Student: The target is phosphohistidine phosphatase SixA from Acidithiobacillaceae: MGRRCNLDLVLIRHAEAEEHSADDSDAGRRLTARGEAQAAVVAGALRHFHLQDAEIWYSPKVRTRQTAAALQAELQASVYRAEEALVTGNLAQLQFAWQEDQSKQVILVGHQPLLGDWIAQLAGIHLPIAKASVTFLRENPCSAQFQFLGHFRPELFAAANSSEKNP

The starting nanobody, numbered sequentially along its chain, is: QVQLVESGGGLVQPRGSLRLSCAASGFTVSEFLMSWYRQAPGKEREMVSTIFSALGSINYSDSVKGRFTISRDNAKNTVYLHMNSLKPEDTAVYYCNAVIDYYTPWGQGTQVTVSS

A model of the two together, with the target as the first chain:
Amino acid sequence: MGRRCNLDLVLIRHAEAEEHSADDSDAGRRLTARGEAQAAVVAGALRHFHLQDAEIWYSPKVRTRQTAAALQAELQASVYRAEEALVTGNLAQLQFAWQEDQSKQVILVGHQPLLGDWIAQLAGIHLPIAKASVTFLRENPCSAQFQFLGHFRPELFAAANSSEKNP
Amino acid sequence: QVQLVESGGGLVQPRGSLRLSCAASGFTVSEFLMSWYRQAPGKEREMVSTIFSALGSINYSDSVKGRFTISRDNAKNTVYLHMNSLKPEDTAVYYCNAVIDYYTPWGQGTQVTVSS
């Protein structure tokens, strides 16, 4: 019996977005200026996390697309695509896809409450998931369960970057 | 049909200035993250500057911060890189890039050469 691929899963909630879009749709809500700054800070920080094999899968809504674009600019992932399952909540579809692709590292850019629900389902951890926060999970090769590795809020990254910028 | 066309490269003296242009067609530059990258001979391609889609938030690499300015003209659907205080180490092919949903198009590049 071959061992399953040991997937690293990174779950990111979109950064701060407008309360209303110009066309009054939820799907069209854009990042605020603060949201753009949060996305840039998170993307810059993730460059240091050894994510060279990462795939970026994002919800097709504008705010998640914009958050994912910041990640792509820093990471230049070979796989960068929209996944409707990040809107519909179809975790089984995502699991099938990364198993079929034998993905090593997958970054999901999505929404609450789905991300929180999935973290609880996969790793048994219940967390408040702030906008632009990052959660790291690692798949156990002997089971379908995931180990919780860490959760990071954007404020931590912003404080670190300010220290670097103010020499 | 998505296309990015860089222009404005050339030979320039140290401490000189140059403006690169990236004319886009097939999409609206203000809706997507736009970037400049450069590749010097024998080096990996590196990010120079980005301009974000929503409110135009801007980032620069440390090597160009304070000398280069990225800007966007939405009416002309064009992104610019204004380069000041040029150094020989800025010699490279400069590429424009956009991050679009399923597709990350690149331009053909424009050569910038800074000589003494």
């Amino acid at each position: 019996m071959g061992r399953r691929c040991n997937l690293d899963l990174v779950l990111i909630r979109h950064a701060e977005a407008e309360e209303h879009s110009a066309d009054d749709s939820d799907a069209g809500r854009r990042l605020t200026a603060r949201g753009e700054a949060q996305a840039a800070v998170v993307a810059g920080a993730l460059r240091h996390f050894h994510l060279q094999d990462a795939e970026i899968w994002y919800s097709p809504k504008v705010r998640t697309r914009q958050t994912a674009a910041a990640l792509q600019a820093e990471l230049q992932a070979s796989v960068y695509r929209a996944e409707e399952a990040l809107v519909t909540g179809n975790l089984a579809q995502l699991q099938f896809a990364w198993q079929e692709d034998q993905s090593k590292q997958v970054i999901l850019v999505g929404h609450q409450p789905l991300l929180g629900d999935w973290i609880a389902q996969l790793a048994g951890i219940h967390l408040p998931i702030a906008k632009a926060s990052v959660t790291f999970l690692r798949e156990n090769p002997c089971s379908a369960q995931f180990q919780f590795l860490g959760h990071f809020r954007p404020e931590l990254f912003a404080a670190a970057n300010s220290s670097e910028k103010n020499p | 049909q998505v296309q990015l066309v860089e222009s404005g490269g050339g030979l320039v003296q140290p401490r000189g200035s140059l403006r690169l242009s990236c004319a886009a067609s097939g999409f609206t530059v203000s809706e997507f993250l736009m970037s400049w990258y450069r590749q010097a001979p024998g080096k990996e391609r590196e990010m120079v500057s980005t301009i974000f889609s929503a409110l135009g938030s801007i980032n620069y690499s440390d090597s160009v911060k304070g000398r280069f300015t990225i800007s966007r003209d939405n009416a002309k659907n064009t992104v610019y890189l204004h380069m000041n205080s040029l150094k020989p180490e800025d010699t490279a092919v400069y590429y424009c890039n956009a991050v679009i949903d399923y597709y990350t198009p690149w331009g053909q590049g424009t050569q910038v050469t800074v000589s003494s």

Tutor: All the structures and outcomes here come from computation, and none from measurement.

Student: Is binding to the target enhanced by the F52S+V99T candidate?

Tutor: No, predicted binding is diminished. The binder loses an aromatic ring in CDR2 and gains a hydroxyl in CDR3. Neither this candidate nor the starting design is placed reliably on the target, so contacts cannot explain the result. The start remains the running best.

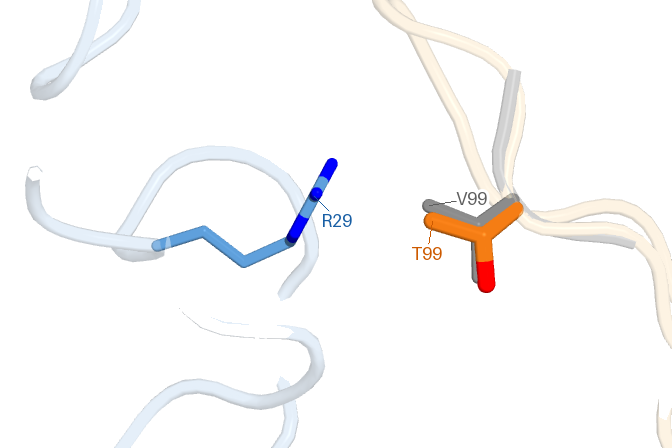
V99T near target Arg29, with the old binder laid onto the new pose, the old side chain gray, the new one orange and target residues blue. These views use one predicted model apiece and draw its polar contacts as dashes; the text goes by what most predictions agree on, which may be fewer bonds.

Student: What does F32W+T104S do to complex formation?

Tutor: Complex formation is predicted to be disfavoured. The binder's CDR1 ring grows and a CDR3 side chain loses a methyl group, but the placement is again too uncertain to interpret. Neither substitution is kept.

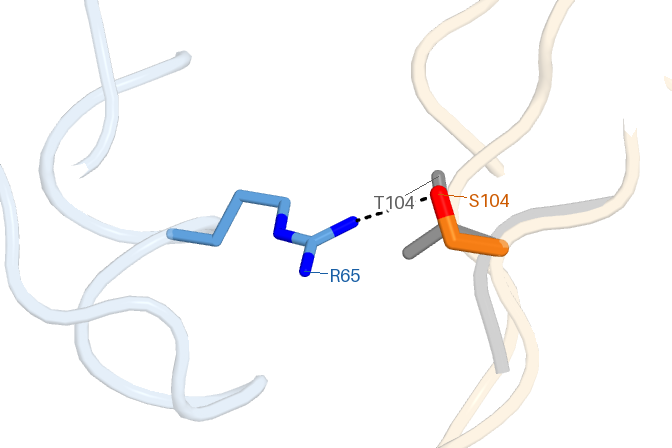
T104S near target Arg65, with the old binder laid onto the new pose.

Student: With Y102Q, does the binder become less sticky toward the target?

Tutor: No, it is predicted to become stickier, and this is the new running best. Replacing the CDR3 tyrosine with a flexible, polar glutamine gives a well-defined complex. Binder Gln102 only grazes target Tyr58 and Tyr80, so the benefit may come from removing an awkward ring.

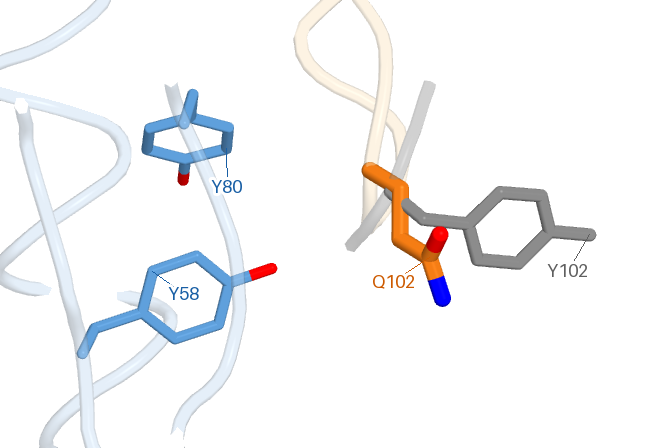
Y102Q beside target Tyr58 and Tyr80.

Student: Does V99Y cost us anything in binding?

Tutor: No, predicted binding holds about level. Binder Val99 rests against target Ala69, Gln72 and Tyr80, and tyrosine trades the Ala69 contact for Ala73. Gains and losses elsewhere may cancel: binder Arg45 gains a backbone hydrogen bond to target Gln76, while binder Tyr37 loses its bond to that residue. Valine stays.

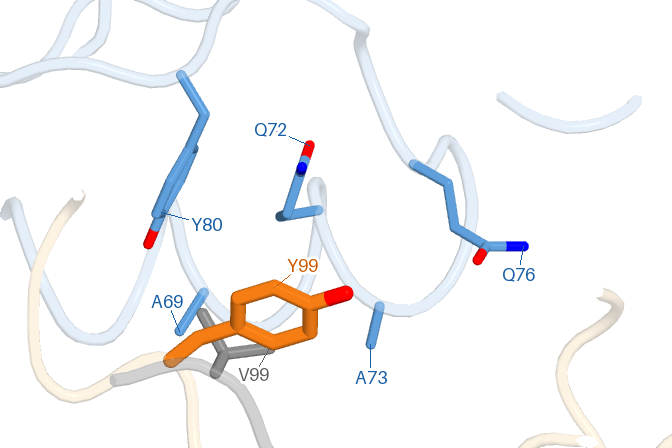
V99Y among target Ala69, Gln72, Ala73 and Tyr80.

Student: I need a binder at least as good as the running best. Does F52D+L55I clear that bar?

Tutor: No, it is predicted to fall far short. In CDR2, binder Phe52 lies against target Glu36 and Ala70, and binder Leu55 against target Thr32 and Ala33. The candidate has no dependable placement. Putting a negative charge near Glu36 in place of a ring is a plausible cause, though the substitutions are not separated. Both are dropped.

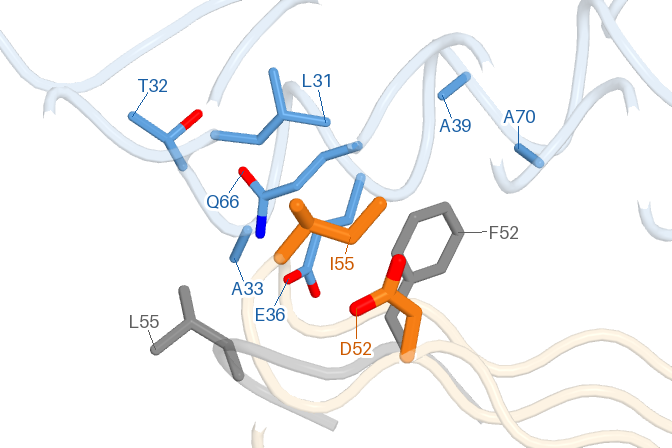
F52D+L55I laid onto the earlier pose, near target Thr32, Ala33, Glu36 and Ala70.

Student: Does G56L bind more tightly than the running best?

Tutor: No, less tightly in the prediction. Binder Gly56 just brushes target Glu36. Leucine reaches target Ala33, but its binder neighbour Leu55 loses contact with target Thr32 and Ala33. The two bulky side chains may compete for the same surface, and glycine stays.

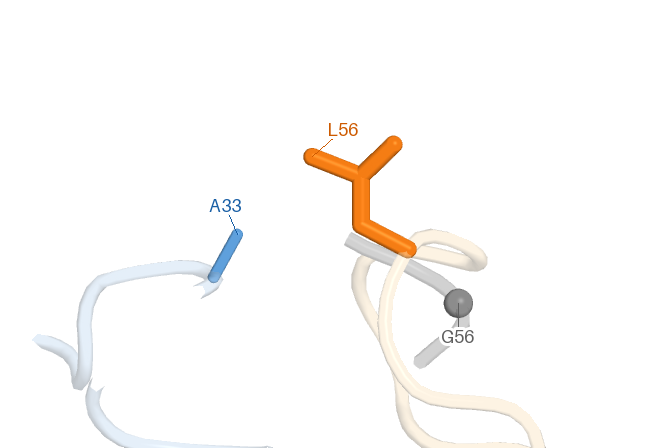
G56L beside target Ala33.

Student: Is binding enhanced by L55G+I100D?

Tutor: Yes, predicted binding is greatly enhanced, and both substitutions join the running best. Binder Gly55 gives up leucine's packing but keeps the backbone hydrogen bond to target Glu36. In CDR3, Ile100 has no consistent partner, and Asp100 only skims target Tyr80. The binder shifts: its Glu31 and Arg45 gain backbone hydrogen bonds to target Arg30 and Gln76 respectively, and its Phe52 reaches target Ala40. This reseating may explain the gain, but neither substitution can be credited alone.

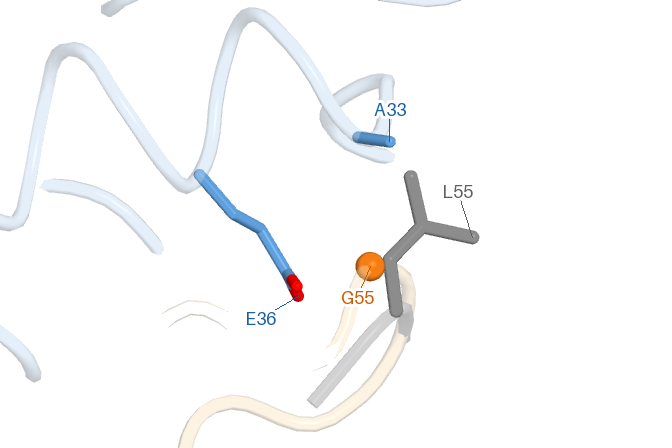
L55G near target Ala33 and Glu36, with the old binder laid onto the new pose.

Student: How does S53N+D100N affect complex formation?

Tutor: It is predicted to be strongly disfavoured, so neither is kept. Binder Ser53 holds target Glu36 through backbone and side-chain hydrogen bonds, whereas the larger asparagine makes only glancing contacts. Binder position 100 loses its charge, and neighbouring Asp101 stops resting on target Tyr58. Either substitution could be responsible.

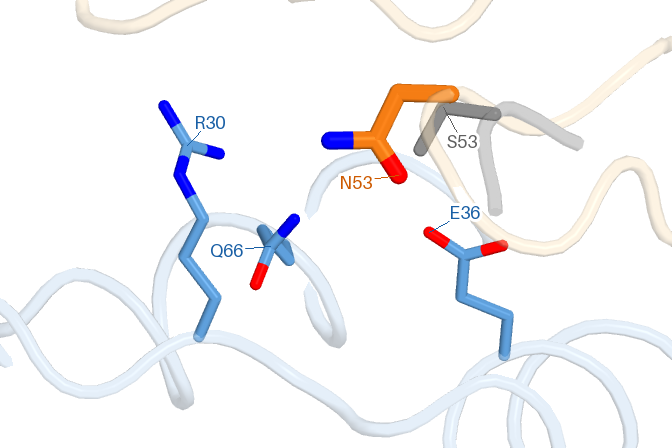
S53N near target Arg30, Glu36 and Gln66.

Student: Does A54T make the binder less sticky?

Tutor: No, it is modelled as stickier, and it carries forward. Binder Thr54 keeps alanine's backbone hydrogen bond to target Glu36, adds one from its hydroxyl, and nestles against target Ala33 and Glu36. Binder Ser53 and Gly55 each lose a bond to Glu36, while binder Asp100 gains a salt bridge with target Arg65. The fuller fit against the helix and the charge pairing may both help.

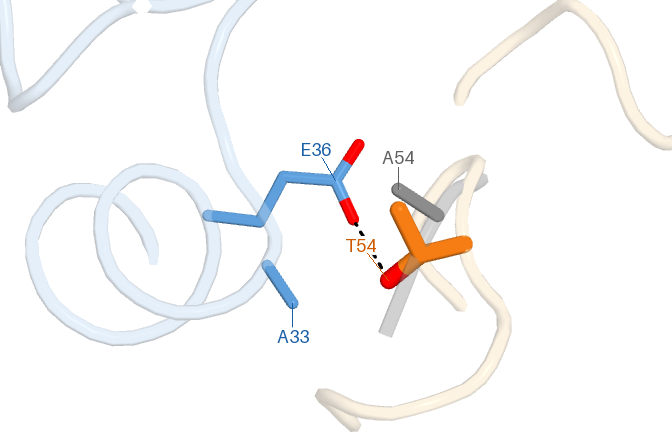
A54T beside target Ala33 and Glu36.

Student: Does E31S cost any binding?

Tutor: No cost is predicted, and the running best is unchanged. This CDR1 position makes a backbone hydrogen bond to target Arg30 with either residue, which may be why its side chain matters little.

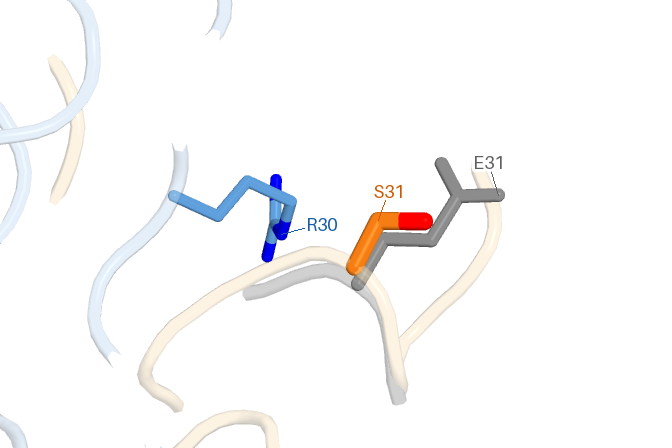
E31S beside target Arg30.

Student: Is E31S+M34T at least as good as the running best?

Tutor: Yes, it is predicted to surpass it, and both substitutions are kept. Binder Ser31 retains the bond to target Arg30, and neither methionine nor threonine at binder position 34 steadily touches the target. Yet binder Val99 gains packing against target Tyr80, binder Asp100 gains a backbone hydrogen bond to that tyrosine, and binder Tyr103 bonds to target Gln72. Since E31S alone is neutral, M34T appears to matter, alone or with Ser31, perhaps by changing how CDR3 sits.

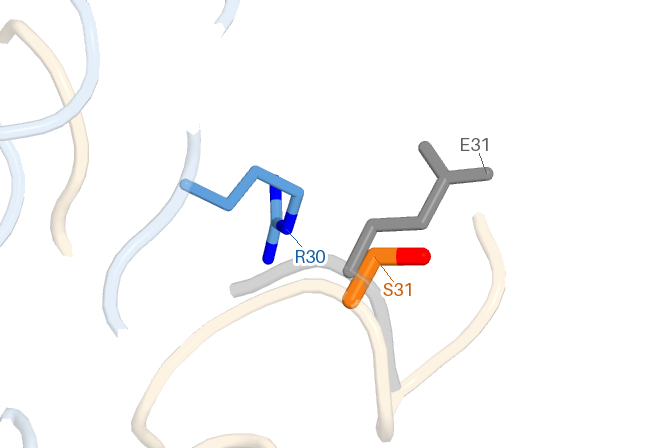
E31S, one of the paired substitutions, beside target Arg30.

Student: Does T54A+D100L bind more tightly than the running best?

Tutor: No, it is expected to bind far less tightly, and is set aside. Binder Ala54 loses threonine's hold on target Ala33 and Glu36. Binder Leu100 cannot form the salt bridge with target Arg65 and also loses the backbone bond to target Tyr80. The binder shifts, and with both loops affected, the blame cannot be divided.

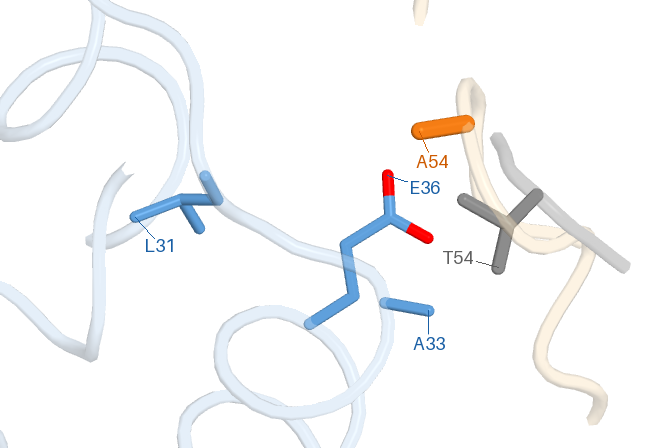
T54A near target Leu31, Ala33 and Glu36.

Student: Is binding enhanced by L33F?

Tutor: No, predicted binding is sharply diminished, so leucine stays. Binder Leu33 in CDR1 fits against target Ala69 and Ala70. Phenylalanine also reaches target Gln66, but binder Thr54 and Val99 lose their packing against target Ala33 and Tyr80 respectively. The ring may be too bulky against this helix, disturbing the other loops.

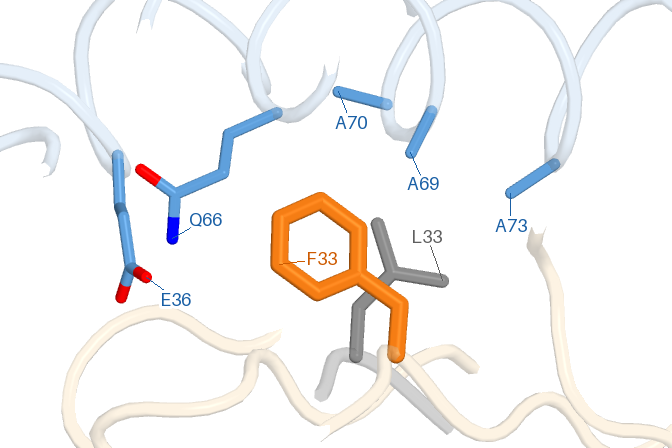
L33F among target Gln66, Ala69, Ala70 and Ala73.

Student: What is the outlook for complex formation with T54I?

Tutor: It is predicted to be essentially unaffected, and threonine stays. Binder Ile54 lacks the hydroxyl bond to target Glu36, but keeps the backbone bond and the packing, and extends to target Thr32. Both side chains branch near the backbone, so shape may matter more than the hydroxyl, or the extra packing may make up for it.

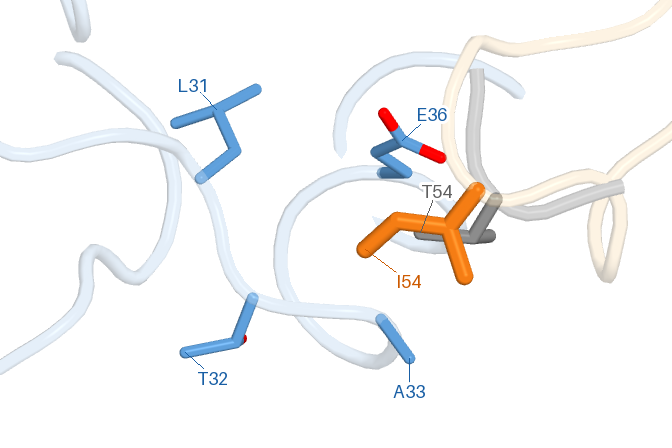
T54I near target Thr32, Ala33 and Glu36.

Student: With D100W+D101Y, does the binder become less sticky?

Tutor: Yes, far less sticky by prediction, and both aspartates stay. Binder Asp100 pairs with target Arg65, while binder Asp101 lightly touches target Tyr58, Arg65 and Tyr80. With two large aromatics there, no reliable complex emerges. Lost charge, added bulk or both could explain it.

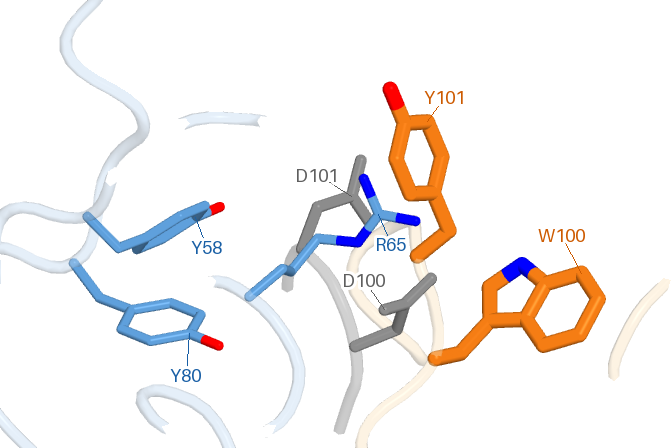
D100W+D101Y laid onto the earlier pose, near target Tyr58, Arg65 and Tyr80.

Student: Does S57Y cost us anything?

Tutor: Yes, a great deal of predicted binding, so it is dropped. Binder Ser57 in CDR2 hydrogen-bonds to the backbone of target Ala37. Tyrosine instead leans on target Ala37 and Lys165, and the binder shifts. The salt bridge to target Arg65 passes from binder Asp100 to Asp101. The ring seems too large for the original seating.

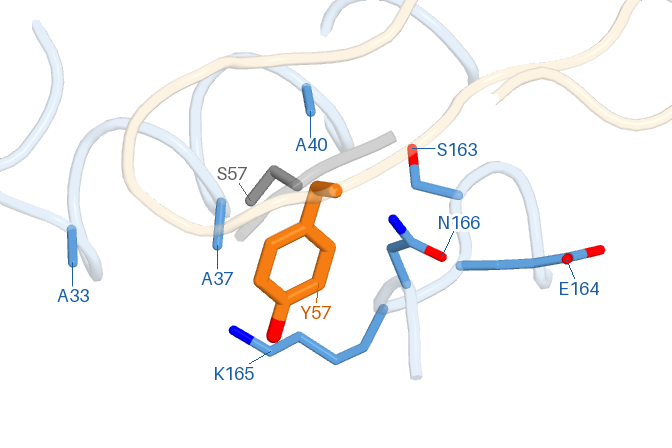
S57Y near target Ala33, Ala37, Ala40 and Lys165.

Student: Does D100K+D101T at least match the running best?

Tutor: No, it is predicted to fall far short, and is not kept. The complex can no longer be placed with confidence. Lysine at binder position 100 would plausibly repel target Arg65, although the neighbouring aspartate is lost too and may share the blame.

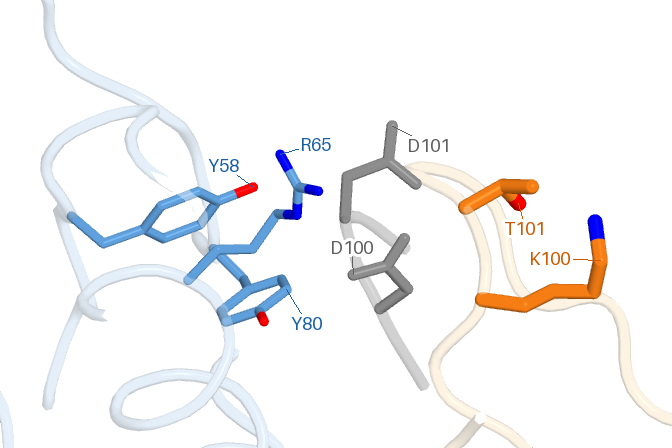
D100K+D101T laid onto the earlier pose, near target Tyr58, Arg65 and Tyr80.

Student: Which design is best overall?

Tutor: The one carrying E31S+M34T+A54T+L55G+I100D+Y102Q, with a confidently modelled interface and far better predicted binding than the start: QVQLVESGGGLVQPRGSLRLSCAASGFTVSSFLTSWYRQAPGKEREMVSTIFSTGGSINYSDSVKGRFTISRDNAKNTVYLHMNSLKPEDTAVYYCNAVDDQYTPWGQGTQVTVSS

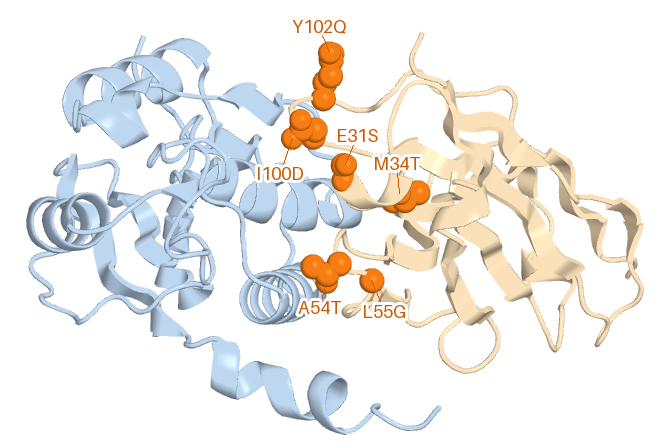
The final complex, with the target pale blue, the binder pale orange and side chains that differ from the start as orange spheres.

Student: What does this target want from a binder?

Tutor: The predictions favor a close-fitting CDR2 against the target helix around Glu36. In the binder, that means aromatic Phe52, small polar Ser53 and Ser57, branched threonine or isoleucine at 54, and glycines at 55 and 56. In CDR3 they favor acidic Asp100 facing target Arg65, valine or tyrosine at 99 against target Tyr80, and glutamine over tyrosine at 102. The evidence for binder positions 52, 53, 55 and 100 comes only from paired substitutions.

Binder Leu33 suits target Ala69 and Ala70, and binder Thr34 seems to help indirectly. Other modelled contacts remain untested by substitution: binder Tyr37 and Arg45 with target Gln76, binder Asn59 with target Ala40 and Glu74, binder Tyr60 and Asp62 with target Arg47, and binder Tyr103 with target Gln72.

The predictions argue against extra bulk at binder positions 33, 56 and 57, even where it adds a local contact, and against stripping the negative charge that faces target Arg65.